# Tuning a minibinder against a plasmid maintenance system killer protein

The target is a bacterial plasmid maintenance system killer protein.

Target sequence: MIVSFKDRGTEDIFDGNDSKAARKTCPINLWAVARRKLDQLNAAVSLNDLRVPPGNKLEALQGERAGQHSIRINDRYRICFVWLEQGADSVEIVDYHY

Starting minibinder sequence: SRYDEEYYKRRYEFYRRFLRRVAKDAQFQAYLAKKGMTADSLVAMADANLKGLFDAIDIADQFLEENGIKPAKFGGFDAEFFKKYY

A model of the two together, with the target as the first chain:
Amino acid sequence: MIVSFKDRGTEDIFDGNDSKAARKTCPINLWAVARRKLDQLNAAVSLNDLRVPPGNKLEALQGERAGQHSIRINDRYRICFVWLEQGADSVEIVDYHY
Amino acid sequence: SRYDEEYYKRRYEFYRRFLRRVAKDAQFQAYLAKKGMTADSLVAMADANLKGLFDAIDIADQFLEENGIKPAKFGGFDAEFFKKYY
């Protein structure tokens, strides 16, 4: 279950709102994939649920994002979140082009 | 959340319809064959349960990404769907 979004742009994409915040978050052509990944995150009961499908590339983040995890949208964009007992907190689509 | 069970049932049905459109594509069928699958086996996986739906969608999305194909080619109706409810 998604507990909260870190930013309005990510929430607007999840809710289907075509806003300036949503457009700044990631390209419109990725919104279909992003929503499907956000739905997976919302349906997950445990962190381990997100290891499947393997295309998620579930990763525990390090450094400044230590304590977060991410799942892949494409080679550039990921969904970052904190996994709590209640679900995914501070959910954010991030331009992760490293 | 702000949406009821019926809303999410409809939302997942859009994903199944998208999958069925991709499953008719000959290039995708060849991609599935390399994975030991068929269009029918993929659709059956998606219809069985929600986990199967997400697994099947991931296979389709990976195919589209690898071949530079935008999901909108296969009916990409997500924006139109959400407009009806906002």

Every structure and binding effect here is a computed estimate, not a measurement.

## From the middle helices to the binder's tail

The first candidate carries Asp55Leu, and what it produces is tighter predicted binding. On binder helix 4, Asp55 only grazes the target's loop residues Val52 and Pro53, whereas leucine rests against both. This nonpolar patch probably suits a hydrocarbon side chain better than a charged one that prefers water. The candidate becomes the running best.

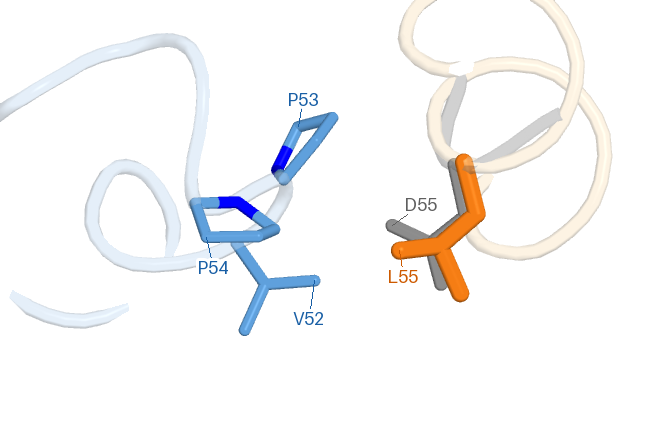
Asp55Leu beside target Val52, Pro53 and Pro54, with the old side chain in gray, the new one in orange and target residues in blue. Throughout, dashed lines are the polar contacts of just the one model drawn; the description keeps to bonds found in a majority of the models.

If Lys35His is tested, it should come out about level with the running best. Neither side chain makes a lasting target contact from this spot on binder helix 2, which may be why the choice matters so little. Lysine stays.

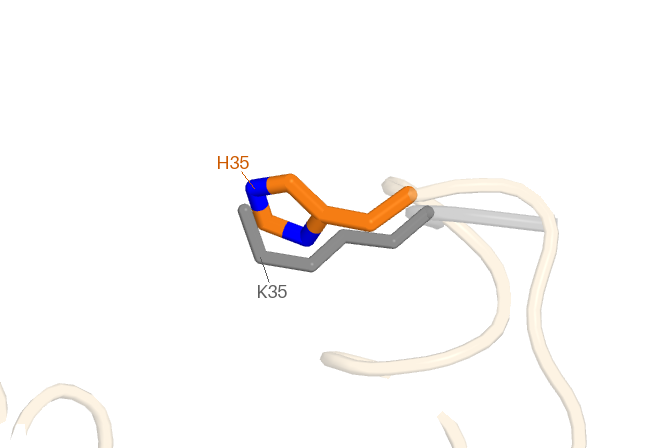
Lys35His on the binder, with no target residue near enough to draw.

Swapped into the running best, Tyr86Gln is predicted to boost binding. The binder's terminal tyrosine has no stable hold on the target in that design, and glutamine only brushes target Gly16 and Asn17. Elsewhere, binder Asp78 settles against target Arg35, while binder Asp58 loses a hydrogen bond to the backbone of target Gly55. These mixed shifts do not clearly explain the gain. The substitution is carried forward alongside Asp55Leu.

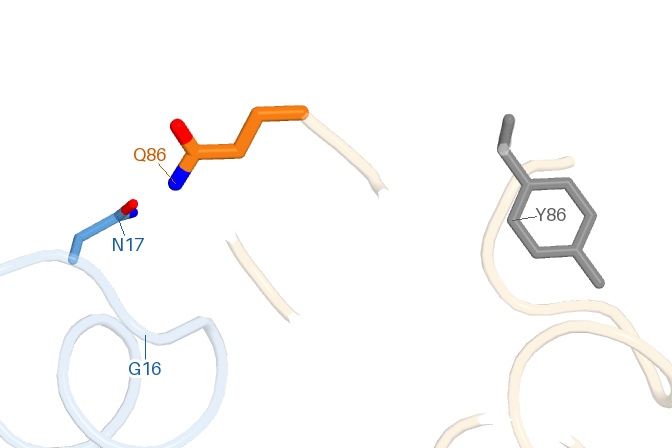
Tyr86Gln near target Gly16 and Asn17, with the old binder overlaid on the new pose.

What Glu65Tyr produces is much weaker predicted binding, so it is dropped. Glu65, on binder helix 4, forms a salt bridge with target Arg72, despite lying near the target's negative Asp75. Tyrosine finds no steady partner. Binder Tyr3 and Phe77 gain packing against target Asp15 and Ala32, respectively, but apparently cannot make up for the missing charge pair.

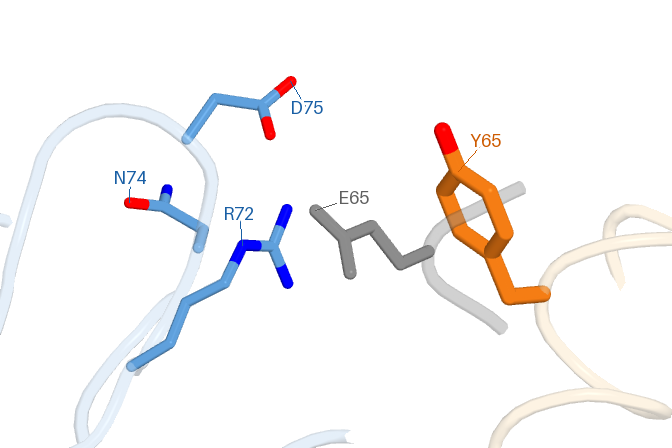
Glu65Tyr with target Arg72, Asn74 and Asp75.

Put to the test, Phe82Gln should roughly match the running best. The ring on binder helix 5 lies against target Asp15, Gly16 and Arg35. Glutamine instead hydrogen-bonds to the backbone of that glycine, and binder Asp78 stops packing against target Arg35. The polar contact may offset the lost packing. Phenylalanine stays.

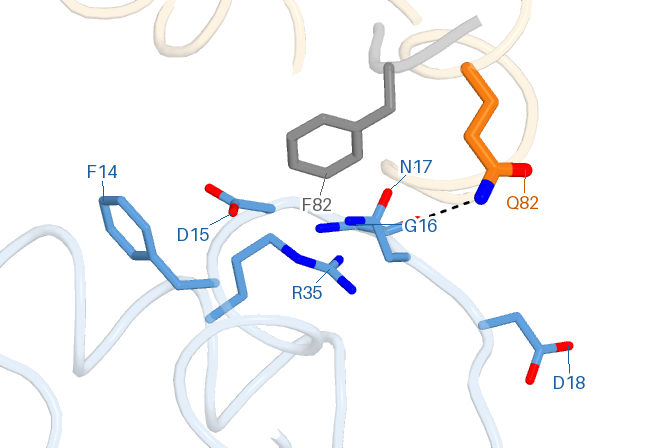
Phe82Gln beside target Phe14 through Asp18 and Arg35.

## The binder's N-terminal loop and helix 1

Introduced into the running best, Tyr3Glu leaves predicted binding about the same and is not kept. Tyr3, in the binder's opening loop, only skims target Asp15, and glutamate makes no lasting contact, so little seems to be lost.

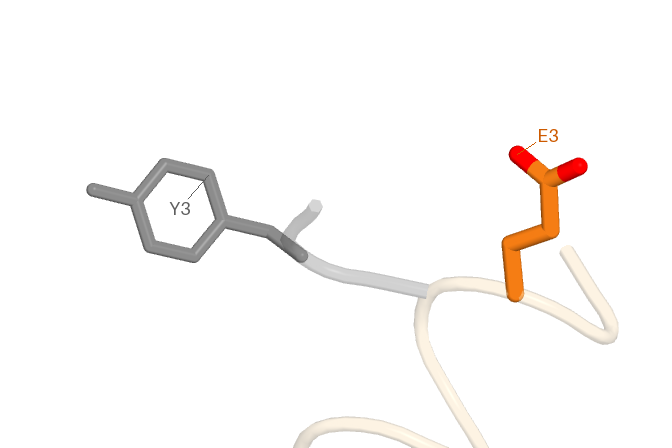
Tyr3Glu with the old binder overlaid on the new pose and no target residue within drawing range.

What Arg11Asp yields is a large drop in predicted binding. From binder helix 1, Arg11 forms a salt bridge with target Asp39, hydrogen-bonds to the backbone of target Phe14, and lies against both residues and the similarly charged target Arg35. With aspartate, the binder cannot be placed reliably, so its contacts are unknown. Losing arginine's reach and putting a negative charge near target Asp39 are plausible causes. Arginine stays.

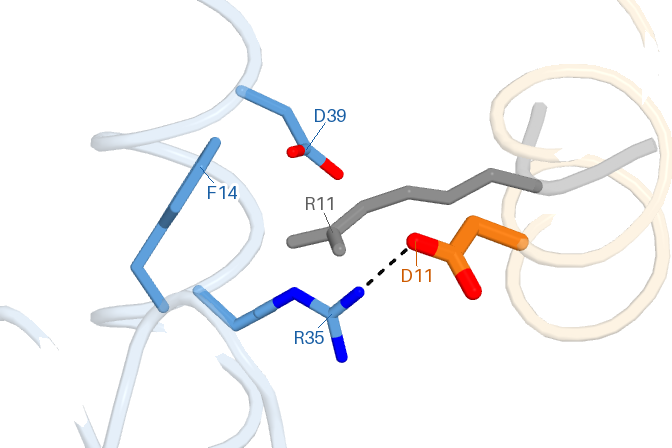
Arg11Asp with target Phe14, Arg35 and Asp39.

If Tyr12Leu is tested, it should fall far behind the running best. Tyr12, also on binder helix 1, leans on target Asp39, while leucine holds no contact. Binder Phe54 also loses touch with target Ala43, and binder Asp78 loses its packing and salt bridge with target Arg35. The tyrosine may help seat the wider interface, and it is retained.

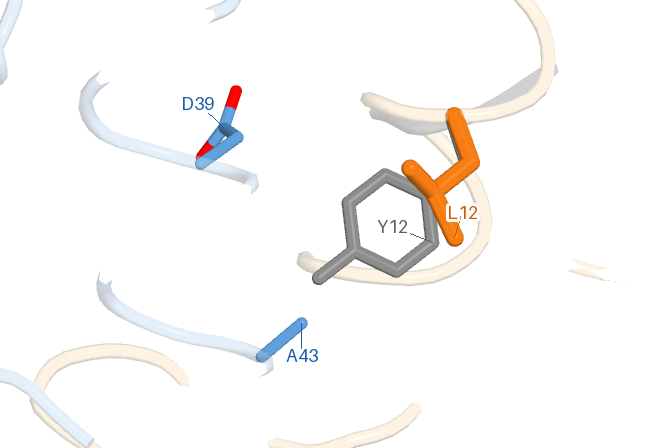
Tyr12Leu with target Asp39 and Ala43.

Swapped in next, Tyr3Ile is predicted to impair binding and is set aside. The light touch on target Asp15 disappears, binder Asp58 regains its hydrogen bond to the backbone of target Gly55, and binder Asp78 stops packing against target Arg35. Glutamate gives up the same light touch without a penalty, so these contacts leave the decline unexplained.

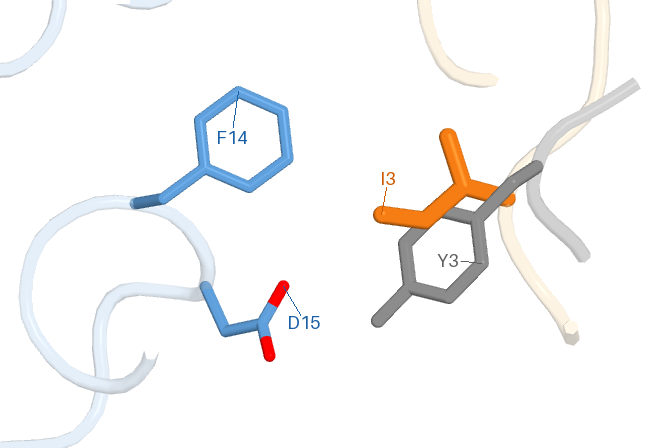
Tyr3Ile near target Phe14 and Asp15.

What Arg11Phe produces is far weaker modelled binding. The ring still meets target Asp39, but cannot supply arginine's salt bridge or its hydrogen bond to target Phe14. Binder Tyr12 and Asp78 lose contacts as well, while binder Tyr7 and Phe77 gain some. Together with the aspartate result, this suggests that the position needs positive charge or hydrogen-bond donors more than bulk. Arginine again stays.

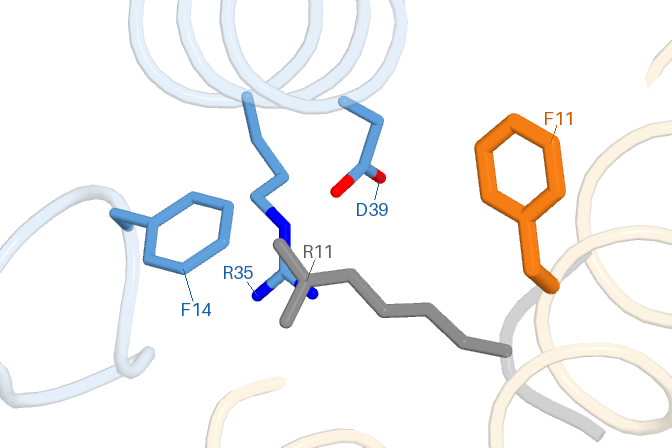
Arg11Phe with target Phe14, Arg35 and Asp39.

## Around target Arg35, Arg36 and Lys37

In a test, Asp61Tyr should come out behind the running best. Asp61, on binder helix 4, forms a salt bridge with target Arg36, which tyrosine merely packs against. The bridge between binder Asp58 and target Lys37 also goes, as does packing by binder Tyr12 and Phe18. New contacts with target Asp15 and Asn42 seem too little to compensate, and aspartate is kept.

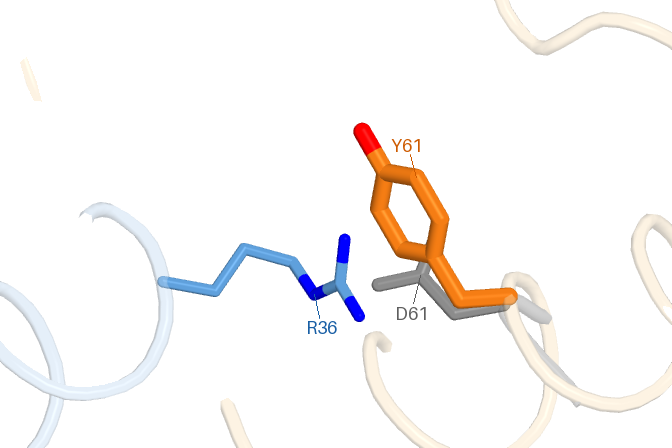
Asp61Tyr beside target Arg36, with the old binder overlaid on the new pose.

Placed in the running best, Phe77Asp strengthens predicted binding. This binder loop position trades a glancing contact with target Arg35 for one with target Ala32, and the backbone of neighboring binder Gly76 gains a hydrogen bond to target Arg36. Binder Arg11 keeps its salt bridge to target Asp39, but loses its packing there and its contacts with target Phe14. An acidic loop may sit more comfortably beside this positive stretch of the target. Phe77Asp joins Asp55Leu/Tyr86Gln in the running best.

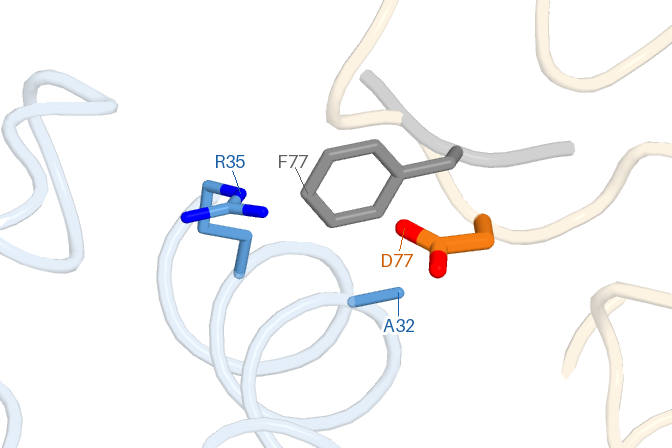
Phe77Asp with target Ala32 and Arg35.

What Asp58Tyr brings is a steep loss of predicted binding. Both side chains reach from binder helix 4 to target Pro53, but only aspartate forms a salt bridge with target Lys37. Farther away, binder Arg2 lets go of target Glu11 and binder Tyr3 loses a hydrogen bond to target Asp15, while contacts appear at target Phe14 and Ala43. The lost charge pairs probably outweigh those additions, and Asp58 stays.

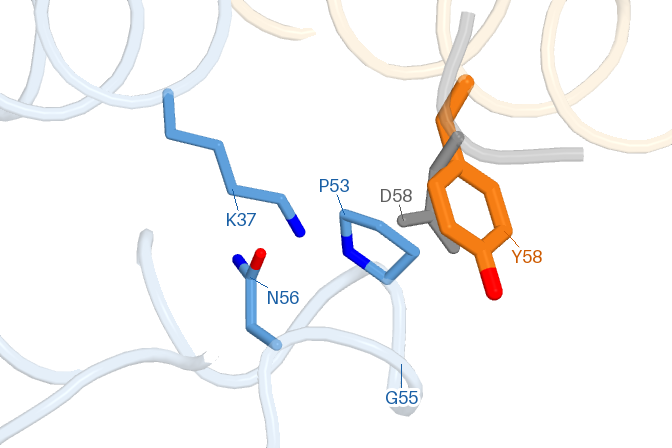
Asp58Tyr among target Lys37, Pro53, Gly55 and Asn56.

## Along helix 4 and across to the N-terminus

If Glu65Gln is tested, it should trail the running best. Glutamine is close to glutamate in size but neutral, and it only grazes target Arg72 and Asn74. Both replacements at binder position 65 lose the salt bridge to target Arg72, which points to charge as the useful feature. Glutamate is retained.

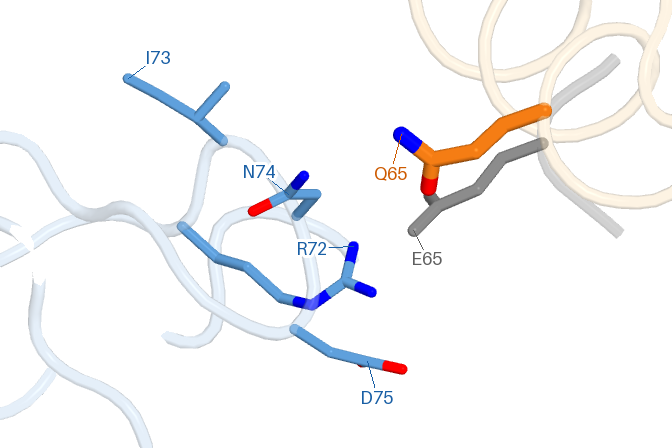
Glu65Gln beside target Arg72 through Asp75.

Swapped into the running best, Leu55Met makes little difference to predicted binding. In this design, binder Leu55 rests on target Pro53. Methionine also reaches target Pro54, but binder Arg2 loses its salt bridges with target Glu11 and Asp15. Either nonpolar side chain appears to suit the patch, and leucine stays.

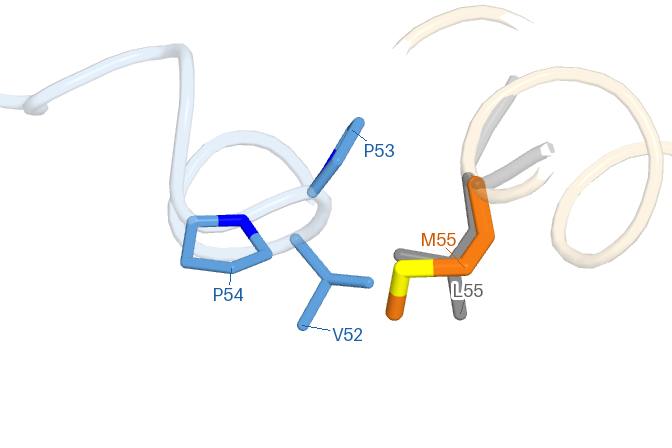
Leu55Met with target Val52, Pro53 and Pro54.

What Arg2Tyr produces is weaker computed binding, so it is not adopted. From the binder's opening loop, Arg2 pairs with the target's acidic Glu11 and Asp15 and lies against target Phe14. Neutral tyrosine holds none of these contacts. Binder Tyr8 and Arg11 pick up interactions with target Phe14, but these apparently do not replace the salt bridges.

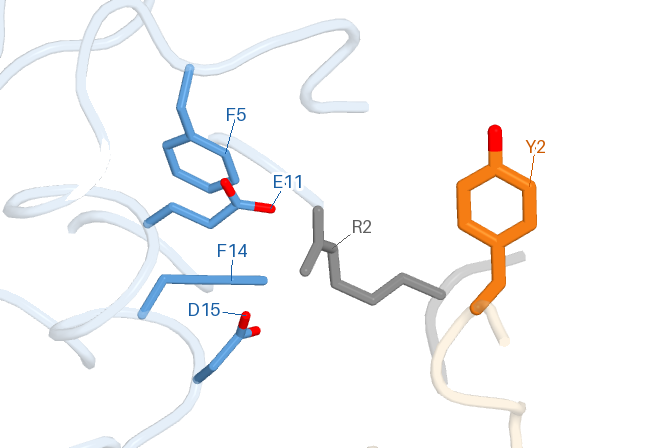
Arg2Tyr with target Phe5, Glu11, Phe14 and Asp15.

Tested against the running best, Asp61Gly should land far behind. Glycine removes the salt bridge to target Arg36 and offers no contact in return, and binder Tyr3 loses its hydrogen bond to target Asp15. Glycine's flexibility may also loosen helix 4, a cost that tyrosine at this position would largely avoid. Aspartate stays.

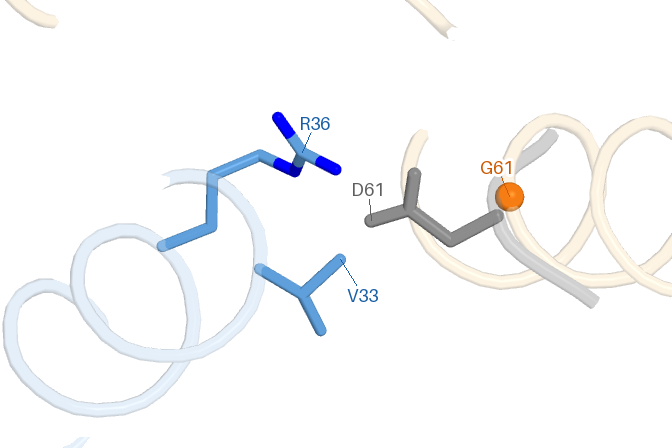
Asp61Gly with target Val33 and Arg36.

Introduced into the running best, Phe54Ser reduces predicted binding. The ring on binder helix 4 covers target Asp39, Gln40 and Ala43, whereas serine touches target Pro53 instead. Binder Tyr8 replaces Tyr15 in packing against target Asp39, binder Lys51 loses its salt bridge to target Asp49, and binder Gly76 loses its hydrogen bond to target Arg36. Serine is probably too small to fill the space against the target helix, and phenylalanine is kept.

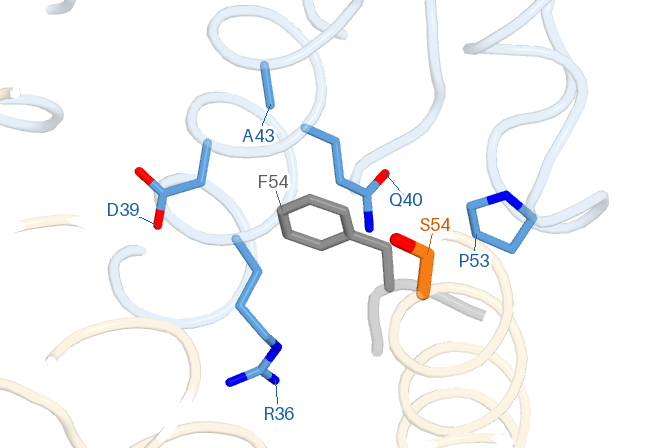
Phe54Ser among target Arg36, Asp39, Gln40, Ala43 and Pro53.

## The whole interface

The best design overall is Asp55Leu/Phe77Asp/Tyr86Gln. It is predicted to bind far better than the starting design, and its interface is modelled with confidence.

Final sequence: SRYDEEYYKRRYEFYRRFLRRVAKDAQFQAYLAKKGMTADSLVAMADANLKGLFLAIDIADQFLEENGIKPAKFGGDDAEFFKKYQ

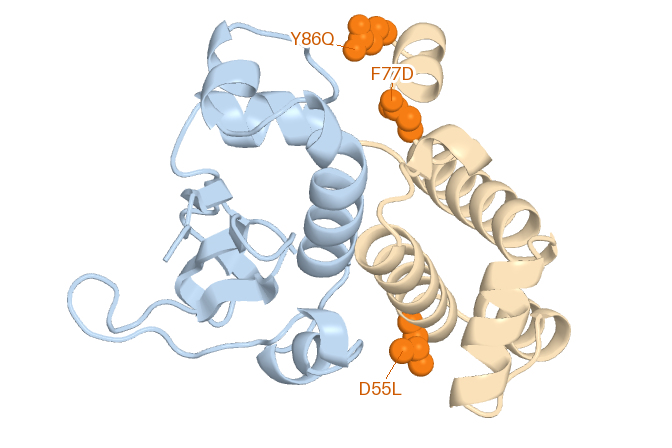
The final complex, with the target in pale blue, the binder in pale orange and side chains that differ from the start as orange spheres.

The predictions favor a binder that matches this target's charges. On helix 4, binder Asp58, Asp61 and Glu65 meet target Lys37, Arg36 and Arg72, respectively, and aspartate is preferred over phenylalanine at binder position 77, near the target's positive stretch. The target's acidic sites call for arginine: binder Arg11 at target Asp39, and binder Arg2 at target Glu11 and Asp15.

Among these charge pairs, the predictions favor aromatic rings at binder positions 12 and 54, and a nonpolar leucine or methionine at 55 against target Pro53. Binder Tyr15 also contacts target Arg36 and Asp39, though no candidate probes it. Glutamine is preferred over tyrosine at the binder's C-terminus for unclear reasons, while binder positions 35 and 82 tolerate the substitutions tried.

The changes to avoid, by these predictions, are neutralizing or reversing the charges at binder positions 2, 11, 58, 61 and 65, shrinking the rings at 12 and 54, and placing isoleucine at 3. Wherever an aromatic ring replaces one of those charged residues, predicted binding falls, even when the ring still touches the target.